The starting design is a 114-residue nanobody (VHH) against a DUF3331 domain-containing protein from Burkholderiaceae. All structures and outcomes here are computational predictions, assessed at the interface, and none is a measurement. Residues are numbered sequentially along each chain, without an antibody numbering scheme.

Target sequence: MPNLPTPSRLSVVEKLSSTTISVRWSDPCMGRYESQIWGLGSAPSDAVCALSGEAIHRGDPIFRPRVSRTYAPVNRHRMILASVVACALEEASC

Starting binder: DVQLQESGGGLVQAGGSLRLSCAASGSLLDFNAVGWWRQAPGKEREFVARILLSGSTGLADSVKGRFTISIDSAENTLALQMNRLKPEDTAVYYCFAFSDTRYWGQGTQVTVSS

Folding the sequences together gives this model.
């Protein structure tokens, strides 16, 4: 039986600082992160918010996975709008 | 394949109310987000409201305080209650669902006359 398209599961776990959050992300084909650090930045290009499906325009405040010289996570290009992160963290109805 | 069908659109006078509904072929609670977008003639489709899987809701600034979004899980329907409608709210309203991919309904026309 062919695998159905199973969406990635993504949730904002907690706020770590004014510019960092912890994210749980899993994909049945690409792996999972239980507590991945995402950082605040500006969107480098137009995209789609990975949590809500809302449009991201270049320059919008977003969170994305932190990368290092020795580690580039498979989901490094995913972005979440900062406004959607605030909504997901129970910062009132937005 | 996900199928979304809107209903409840129509013509209403400014200051009036409408309630839109969206039925889905699969469980609305299986998506990371569900919501409403709208498109006025000659404009790009714009975000109106969404509910995240966590239950958190968000609305565009232009509709905050006037619109309310909700899910009836027993009926598997998404609703948009639109109050104090303005001519600027005139648009085709689309139900959407999101899990990696955006899924769209066919749209329902809302026309607000002055």
């Amino acid at each position: 039986m062919p695998n159905l398209p199973t969406p990635s599961r993504l949730s904002v776990v907690e706020k770590l600082s004014s510019t960092t959050i912890s994210v749980r992300w899993s994909d049945p084909c690409m792996g999972r992160y239980e507590s991945q650090i995402w950082g605040l930045g500006s969107a480098p290009s137009d995209a789609v918010c990975a949590l809500s499906g809302e449009a991201i325009h270049r320059g919008d405040p977003i969170f994305r996975p932190r990368v290092s010289r020795t580690y580039a996570p498979v989901n490094r290009h995913r972005m979440i709008l900062a406004s959607v992160v605030a909504c997901a963290l129970e910062e009132a109805s937005c | 394949d996900v199928q979304l069908q809107e209903s409840g659109g129509g013509l209403v006078q400014a200051g009036g109310s409408l309630r839109l509904s969206c039925a889905a072929s699969g469980s609305l609670l299986d998506f990371n987000a569900v919501g409403w977008w709208r498109q006025a003639p000659g404009k790009e489709r714009e975000f109106v409201a969404r509910i995240l899987l966590s239950g958190s809701t968000g609305l565009a600034d232009s509709v905050k305080g006037r619109f309310t979004i909700s899910i009836d899980s027993a009926e598997n329907t998404l609703a948009l209650q639109m109050n104090r409608l303005k001519p600027e709210d005139t648009a085709v309203y689309y139900c959407f669902a999101f899990s990696d991919t955006r899924y769209w309904g066919q749209g329902t026309q809302v026309t607000v006359s002055s």

The binder sits across the target's V48 to E54 stretch. F98 in CDR3 lies against target V48 and A50 through G53, while framework residues W37 and F47 flank target E54, which forms a salt bridge with the binder's R50. CDR2 reaches the target helix bearing V84, C87 and A88, and the tail beyond it. On the other side, binder N32 and D100 hydrogen-bond to target S8, and D100 also pairs with target R78.

## Trial 1: L29S

L29, in CDR1, has no lasting contact with the target. When L29S is introduced, predicted binding improves, and the variant becomes the incumbent.

The serine only grazes target R9, and binder T57 loses its hydrogen bond to target S93. These contacts do not explain the gain, though a polar residue may suit this peripheral position better than an unused hydrophobic one.

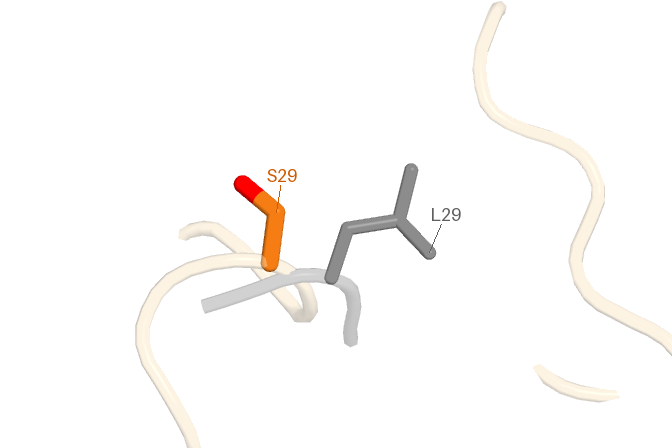
L29S, with no target residue near enough to draw; close-ups show the old side chain in gray, the new in orange and target residues in blue. These views use one predicted model apiece and draw its polar contacts as dashes; the description keeps to bonds found in a majority of the models.

## Trial 2: N32E and T57I

N32 in CDR1 hydrogen-bonds to the backbone of target S8, and T57 in CDR2 brushes target C87 and A92 through C94. With N32E and T57I, the design is predicted to fall far short of the incumbent.

No reliable pose emerges. Glutamate adds length and charge and removes the amide hydrogen-bond donor, but either edit could be responsible.

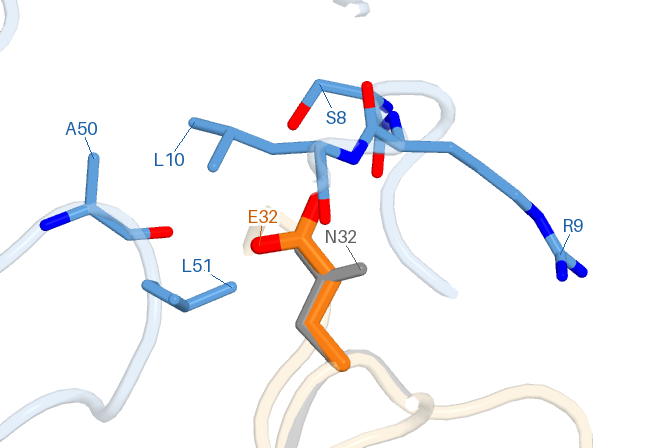
N32E laid onto the earlier design's pose, near target S8, R9, L10 and L51.

## Trial 3: F98N and S99D

F98 spans target V48 and A50 through G53, whereas its neighbor S99 now has no steady partner. Scoring F98N with S99D suggests much poorer binding.

N98 hydrogen-bonds to the backbone of target A50 but packs only against G53. D99 meets target R9, while the binder's D30 loses a salt bridge to R9 and its N32 and D100 lose their bonds to S8. Giving up the ring's broad coverage is a likely cost, though the edits are not separated.

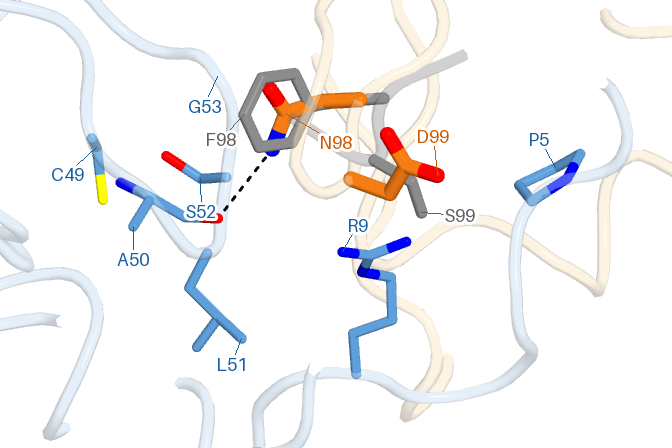
F98N and S99D, with target R9 and C49 through G53.

## Trial 4: Y103L

Y103, at the end of CDR3, makes no consistent target contact. With Y103L, the modelled complex holds about as well as before, and the incumbent stays.

Leucine finds no partner either, so this position probably contributes little to the interface.

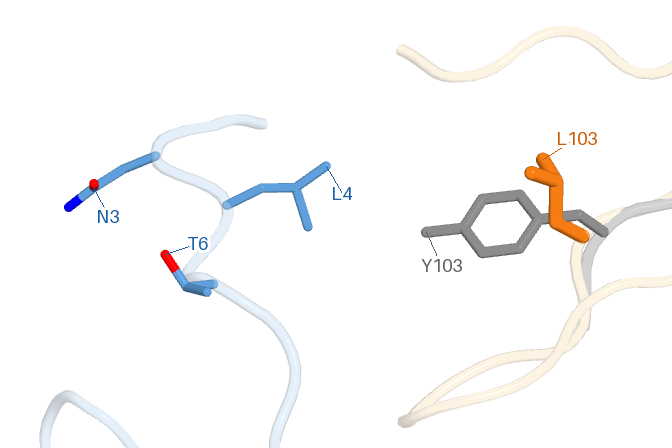
Y103L, with target N3, L4 and T6.

## Trial 5: L53Y

L53, in CDR2, only skims target R9. When L53Y is introduced, predicted binding improves, and the edit is carried forward.

The tyrosine packs against target S11 and L51 and hydrogen-bonds to the backbone of V12. Binder L52 shifts from target L51 to C87, and the binder's D30 and N32 give up their links to target R9 and S8. A ring long enough to carry a hydroxyl to the target strand appears to outweigh those losses.

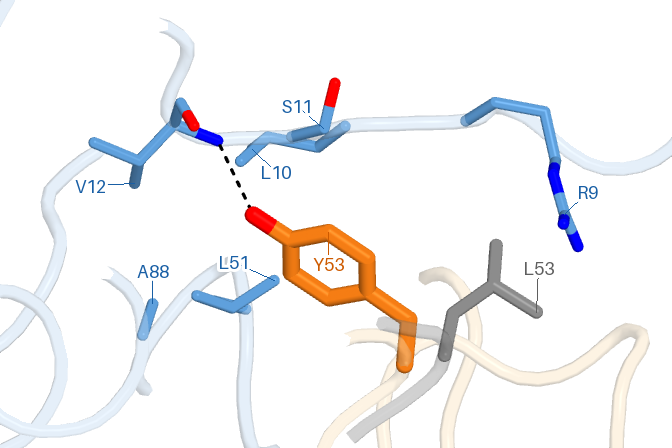
L53Y, with target R9 through V12, L51 and A88.

## Trial 6: G58L and R102W

G58 in CDR2 lightly touches target C94. R102 in CDR3 rests on target V48 and hydrogen-bonds to the backbone of G53. Together, G58L and R102W are predicted to underperform the incumbent.

L58 packs on target C94 and W102 on G53, but the arginine's hydrogen bond is gone. Despite new contacts elsewhere, binder W37, F47 and R50 all stop packing against target E54. The added bulk may push that face of the binder away.

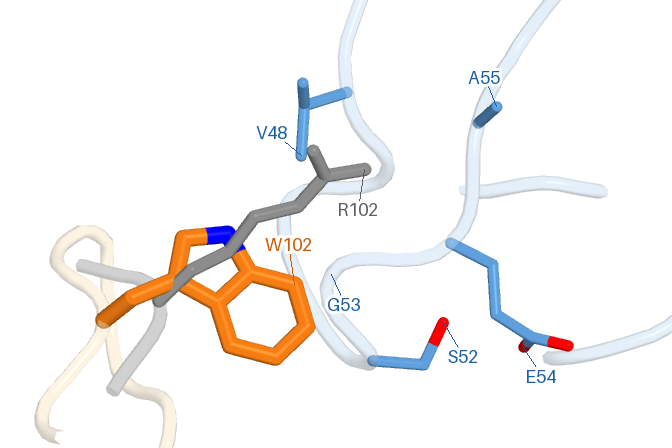
R102W, with target V48 and S52 through A55.

## Trial 7: F98L

In the incumbent, F98 covers the whole target run from V48 to G53. Scoring F98L suggests far weaker binding.

Leucine reaches only target L51 and S52, and new contacts from binder N32 and R50 do not compensate. Hydrophobicity alone seems insufficient. As asparagine also covered less of this stretch, the broad, flat ring is probably what matters.

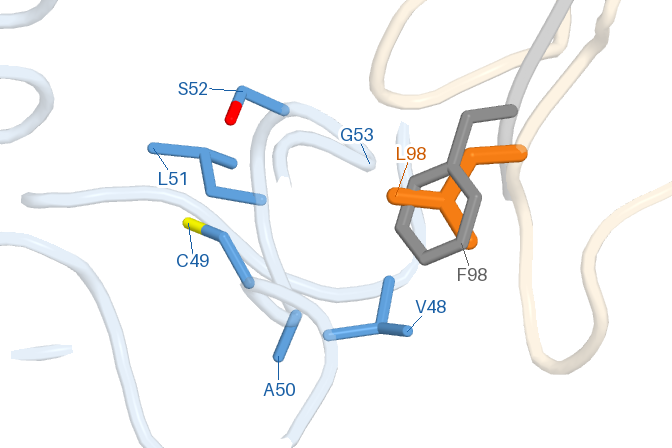
F98L, with target V48 through G53.

## Trial 8: R50N and D100H

Binder R50 packs against and forms a salt bridge with target E54, and binder D100 pairs with target R78. With R50N and D100H, the predicted complex weakens sharply.

The variant has no dependable pose. Removing two complementary charges at once is a plausible cause, but their shares cannot be told apart.

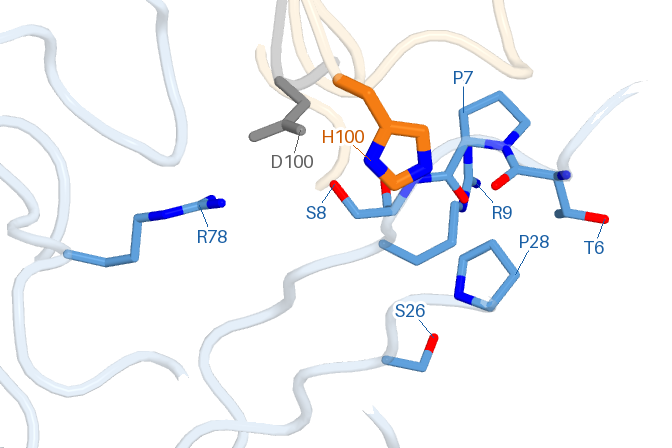
D100H laid onto the earlier design's pose, near target S8, R9 and R78.

## Trial 9: Y53F

Y53 lies against target S11 and L51 and bonds to the backbone of V12. When Y53F is introduced, predicted binding drops steeply.

Phenylalanine packs on target R9 instead, and several neighboring contacts return to their arrangement before L53Y. Only the hydroxyl has been removed, so its hydrogen bond probably holds the ring in place.

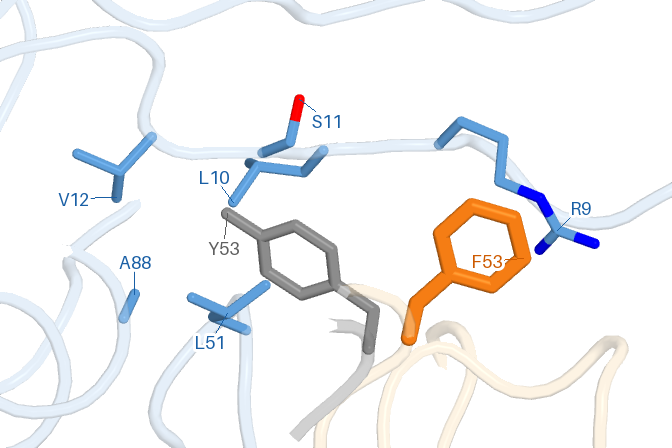
Y53F, with target R9 through V12, L51 and A88.

## Trial 10: S29E and S56Y

S29 grazes target R9, while S56 in CDR2 sits on target C87 and hydrogen-bonds to the backbones of C87 and E90. The pair S29E and S56Y is predicted to trail the incumbent by a wide margin.

E29 finds no stable partner. Y56 packs on target A88 without the serine's hydrogen bonds, and binder L52 loses target V84 and C87. Tyrosine may be too large to sit so close to the helix end, although S29E could contribute.

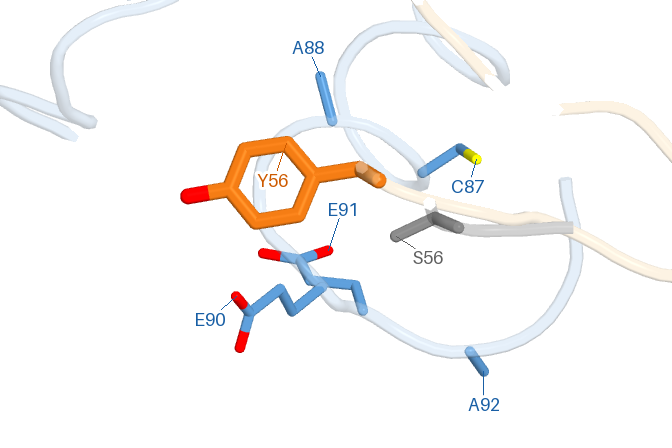
S56Y, with target C87, A88 and E90 through A92.

## Trial 11: N32Q

N32 now packs against target L51. Scoring N32Q points to much poorer binding.

The prediction cannot place the binder with confidence. Glutamine keeps the amide and adds just one methylene, which suggests a tight constraint on length or geometry here. That would also fit the earlier glutamate variant.

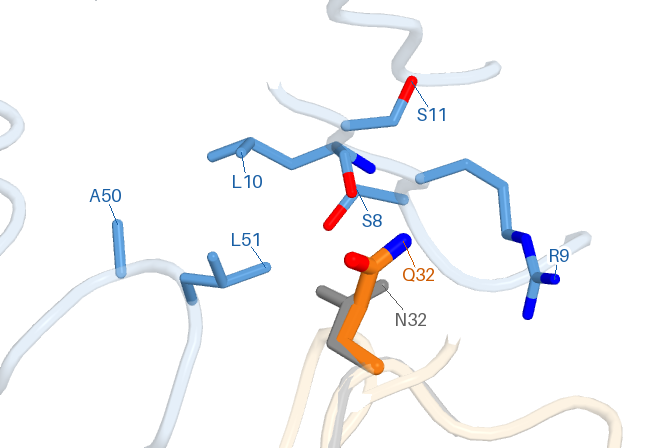
N32Q laid onto the earlier design's pose, near target S8 through S11, A50 and L51.

## Trial 12: L52R

L52, in CDR2, nestles against V84, C87 and A88 of the target helix. Owing to L52R, the modelled complex weakens greatly.

No trustworthy pose remains. The patch is nonpolar, so a long, charged side chain would probably lose its solvation there without finding a partner.

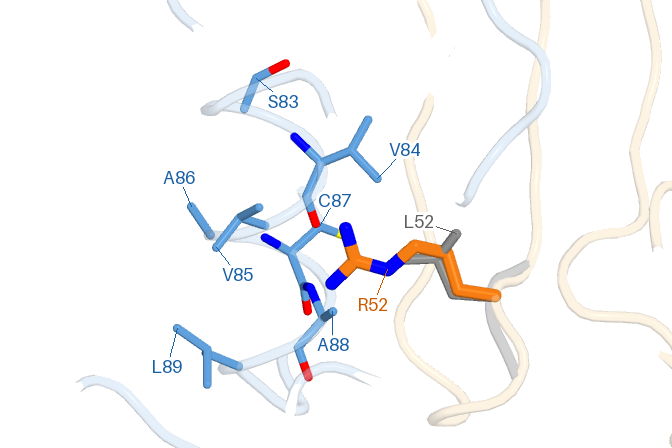
L52R laid onto the earlier design's pose, beside target S83 through L89.

## Trial 13: S54N and D100G

S54 in CDR2 makes only glancing contact with target C87 and A88, and D100 holds its salt bridge to target R78. When S54N and D100G are introduced, predicted binding improves, and both enter the incumbent.

N54 packs against target A88 and hydrogen-bonds to its backbone. G100 gives up the salt bridge and merely brushes target R9, while binder R50 stops packing on target E54 but keeps the charge pairing. The new hold on the helix is the likelier benefit, though this trial alone cannot assign credit.

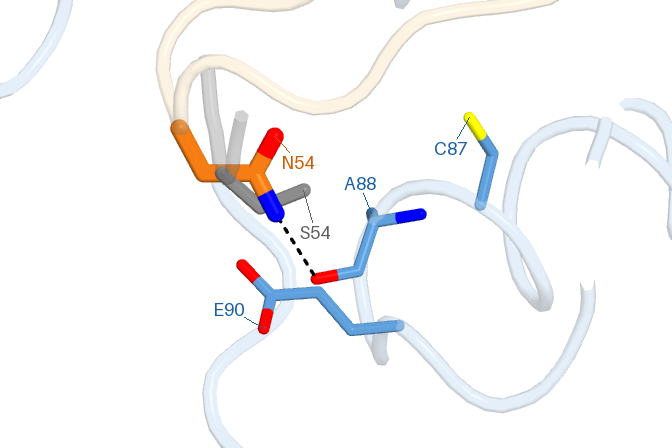
S54N, with target C87, A88 and E90.

## Trial 14: G55T and G100F

G55 in CDR2 has no regular target contact, and G100 is in slight contact with target R9. With G55T and G100F, the design is predicted to rank far below the incumbent.

T55 grazes target A88, and F100 packs against target S8, L10, W25 and A50. However, binder Y53 loses target V12 and L51, and binder F47 loses target E54. The new ring may shift the binder off better contacts, or threonine may strain the CDR2 turn.

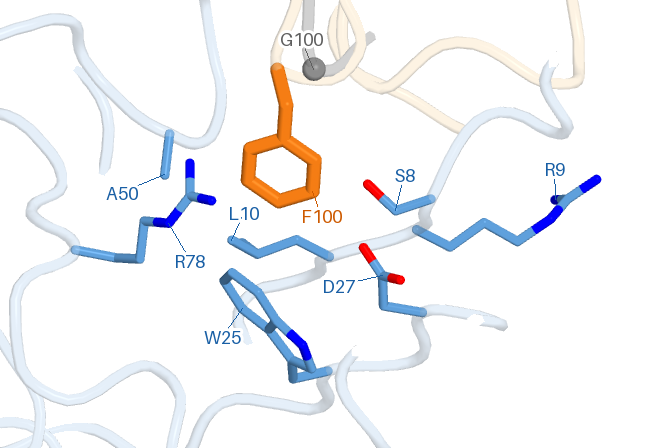
G100F, with target S8 through L10, W25, A50 and R78.

## Trial 15: N32F and G58W

N32 rests on target L51, and G58 just reaches target C94. Scoring N32F with G58W suggests a large loss of binding.

F32 touches target P7 through L10 as well as L51, and W58 packs on target C87 and C94. The added contacts do not account for the decline. Every enlargement tried at either position has come in a poorer variant, so crowding is a possibility.

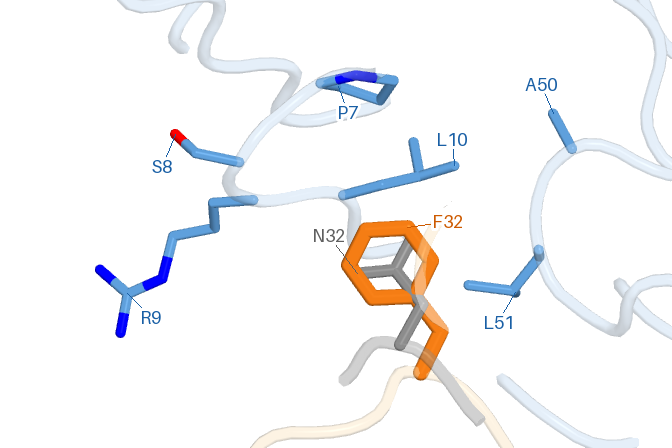
N32F, with target P7 through L10, A50 and L51.

## Trial 16: T101V

T101, in CDR3, does not steadily engage the target. With T101V, the predicted complex is essentially unchanged, and the edit is not kept.

Valine has a similar shape and likewise makes no lasting contact, so the threonine hydroxyl seems unimportant to the interface.

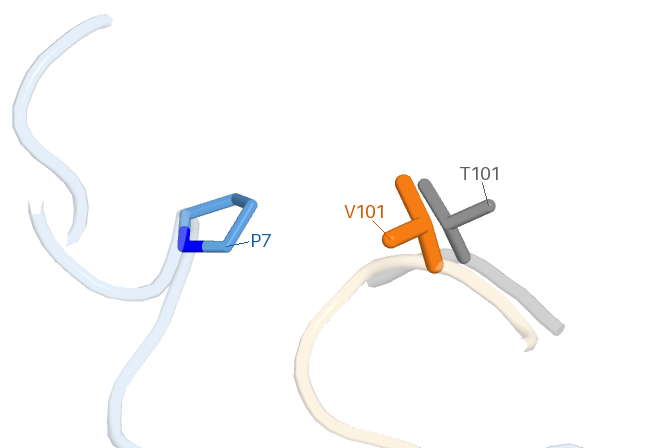
T101V, with target P7.

## Trial 17: Y53V and S99K

Y53 still holds target S11, V12 and L51, while S99 skirts target R9. When Y53V and S99K are introduced, predicted binding is greatly weakened.

V53 loses steady contact with the target, and K99 packs on target P7. Valine has neither the reach nor the hydroxyl of tyrosine, so the result agrees with Y53F, although the lysine may share the blame.

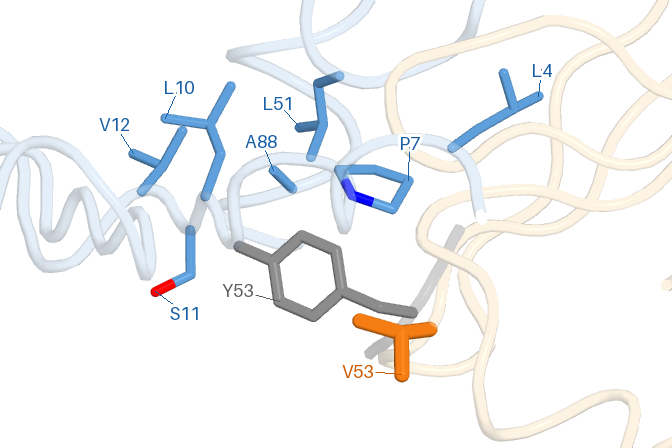
Y53V, with target L10 through V12, L51 and A88.

## Trial 18: N54S

N54 packs on target A88 and bonds to its backbone. N54S, which restores the starting serine while leaving G100 in place, is predicted to do far worse than the incumbent.

The shorter serine keeps no steady contact. This isolates the asparagine as important in the present design, probably through its reach to A88, and gives no reason to think D100G helps by itself.

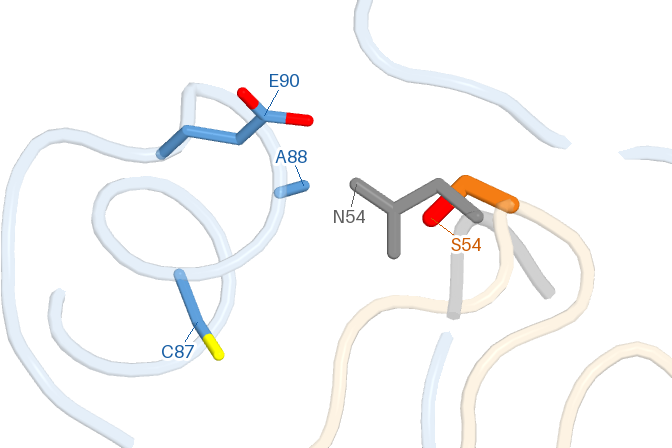
N54S, with target C87, A88 and E90.

## Trial 19: R102L

R102 lies along target V48 and hydrogen-bonds to the backbone of G53. Scoring R102L indicates much weaker binding.

Leucine makes no persistent contact, and binder W37 and F96 lose their packing on target E54 and G53. Tryptophan also lost the backbone bond and loosened the contacts around E54, so arginine's long chain and polar tip probably secure this edge.

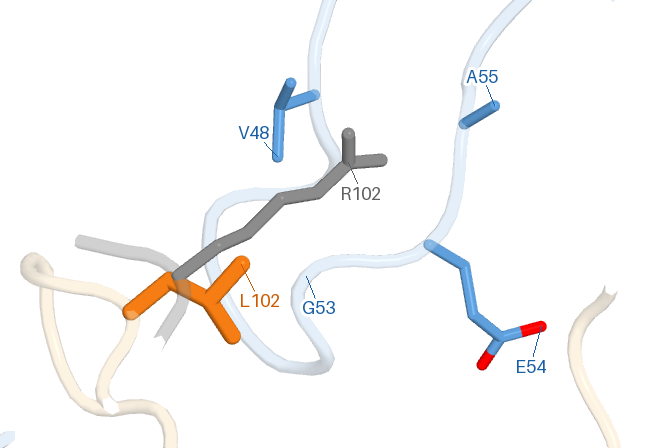
R102L, with target V48 and G53 through A55.

## The final design

The best design overall comes from trial 13 and carries L29S, L53Y, S54N and D100G. It is predicted to bind far better than the start, with a confidently modelled interface.

Final binder: DVQLQESGGGLVQAGGSLRLSCAASGSLSDFNAVGWWRQAPGKEREFVARILYNGSTGLADSVKGRFTISIDSAENTLALQMNRLKPEDTAVYYCFAFSGTRYWGQGTQVTVSS

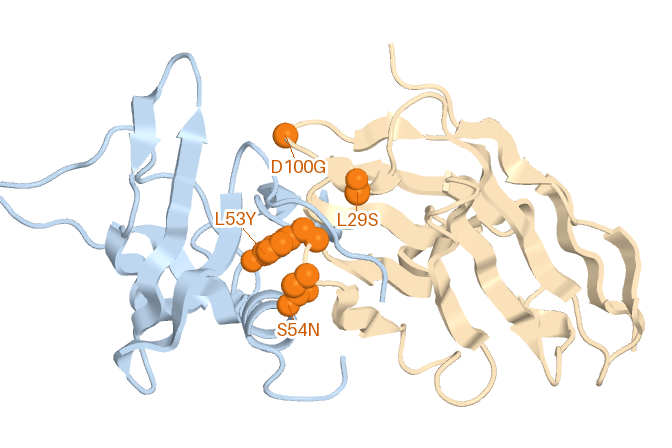
The whole final complex, with the target in pale blue, the binder in pale orange and side chains that differ from the start as orange spheres.

## What the target wants

On the target's V48 to G53 stretch, the predictions favor a broad aromatic ring at binder position 98, with R102 bonding to the G53 backbone and a compact N32 against L51. Beside it, target E54 sits between binder W37 and F47 and pairs with R50, although these three were never tested singly.

In CDR2, they favor a nonpolar L52 on the target helix, surrounded by polar groups that reach exposed target backbone: Y53 to V12, N54 to A88 and, with less direct support, a small S56 to C87. Serine is preferred to leucine at binder position 29 for unclear reasons. Positions 101 and 103 tolerate the substitutions tried, and the salt bridge to target R78 can be given up when N54 is present.

The predictions argue against a charge at binder position 52, a longer residue at 32, loss of the hydroxyl at 53, a shorter residue at 54, and leucine at 98 or 102. Added bulk at 55, 56, 58 and 100 also looks unpromising, though it was tried only in paired edits. Extra packing contacts did not pay when they displaced the backbone hydrogen bonds.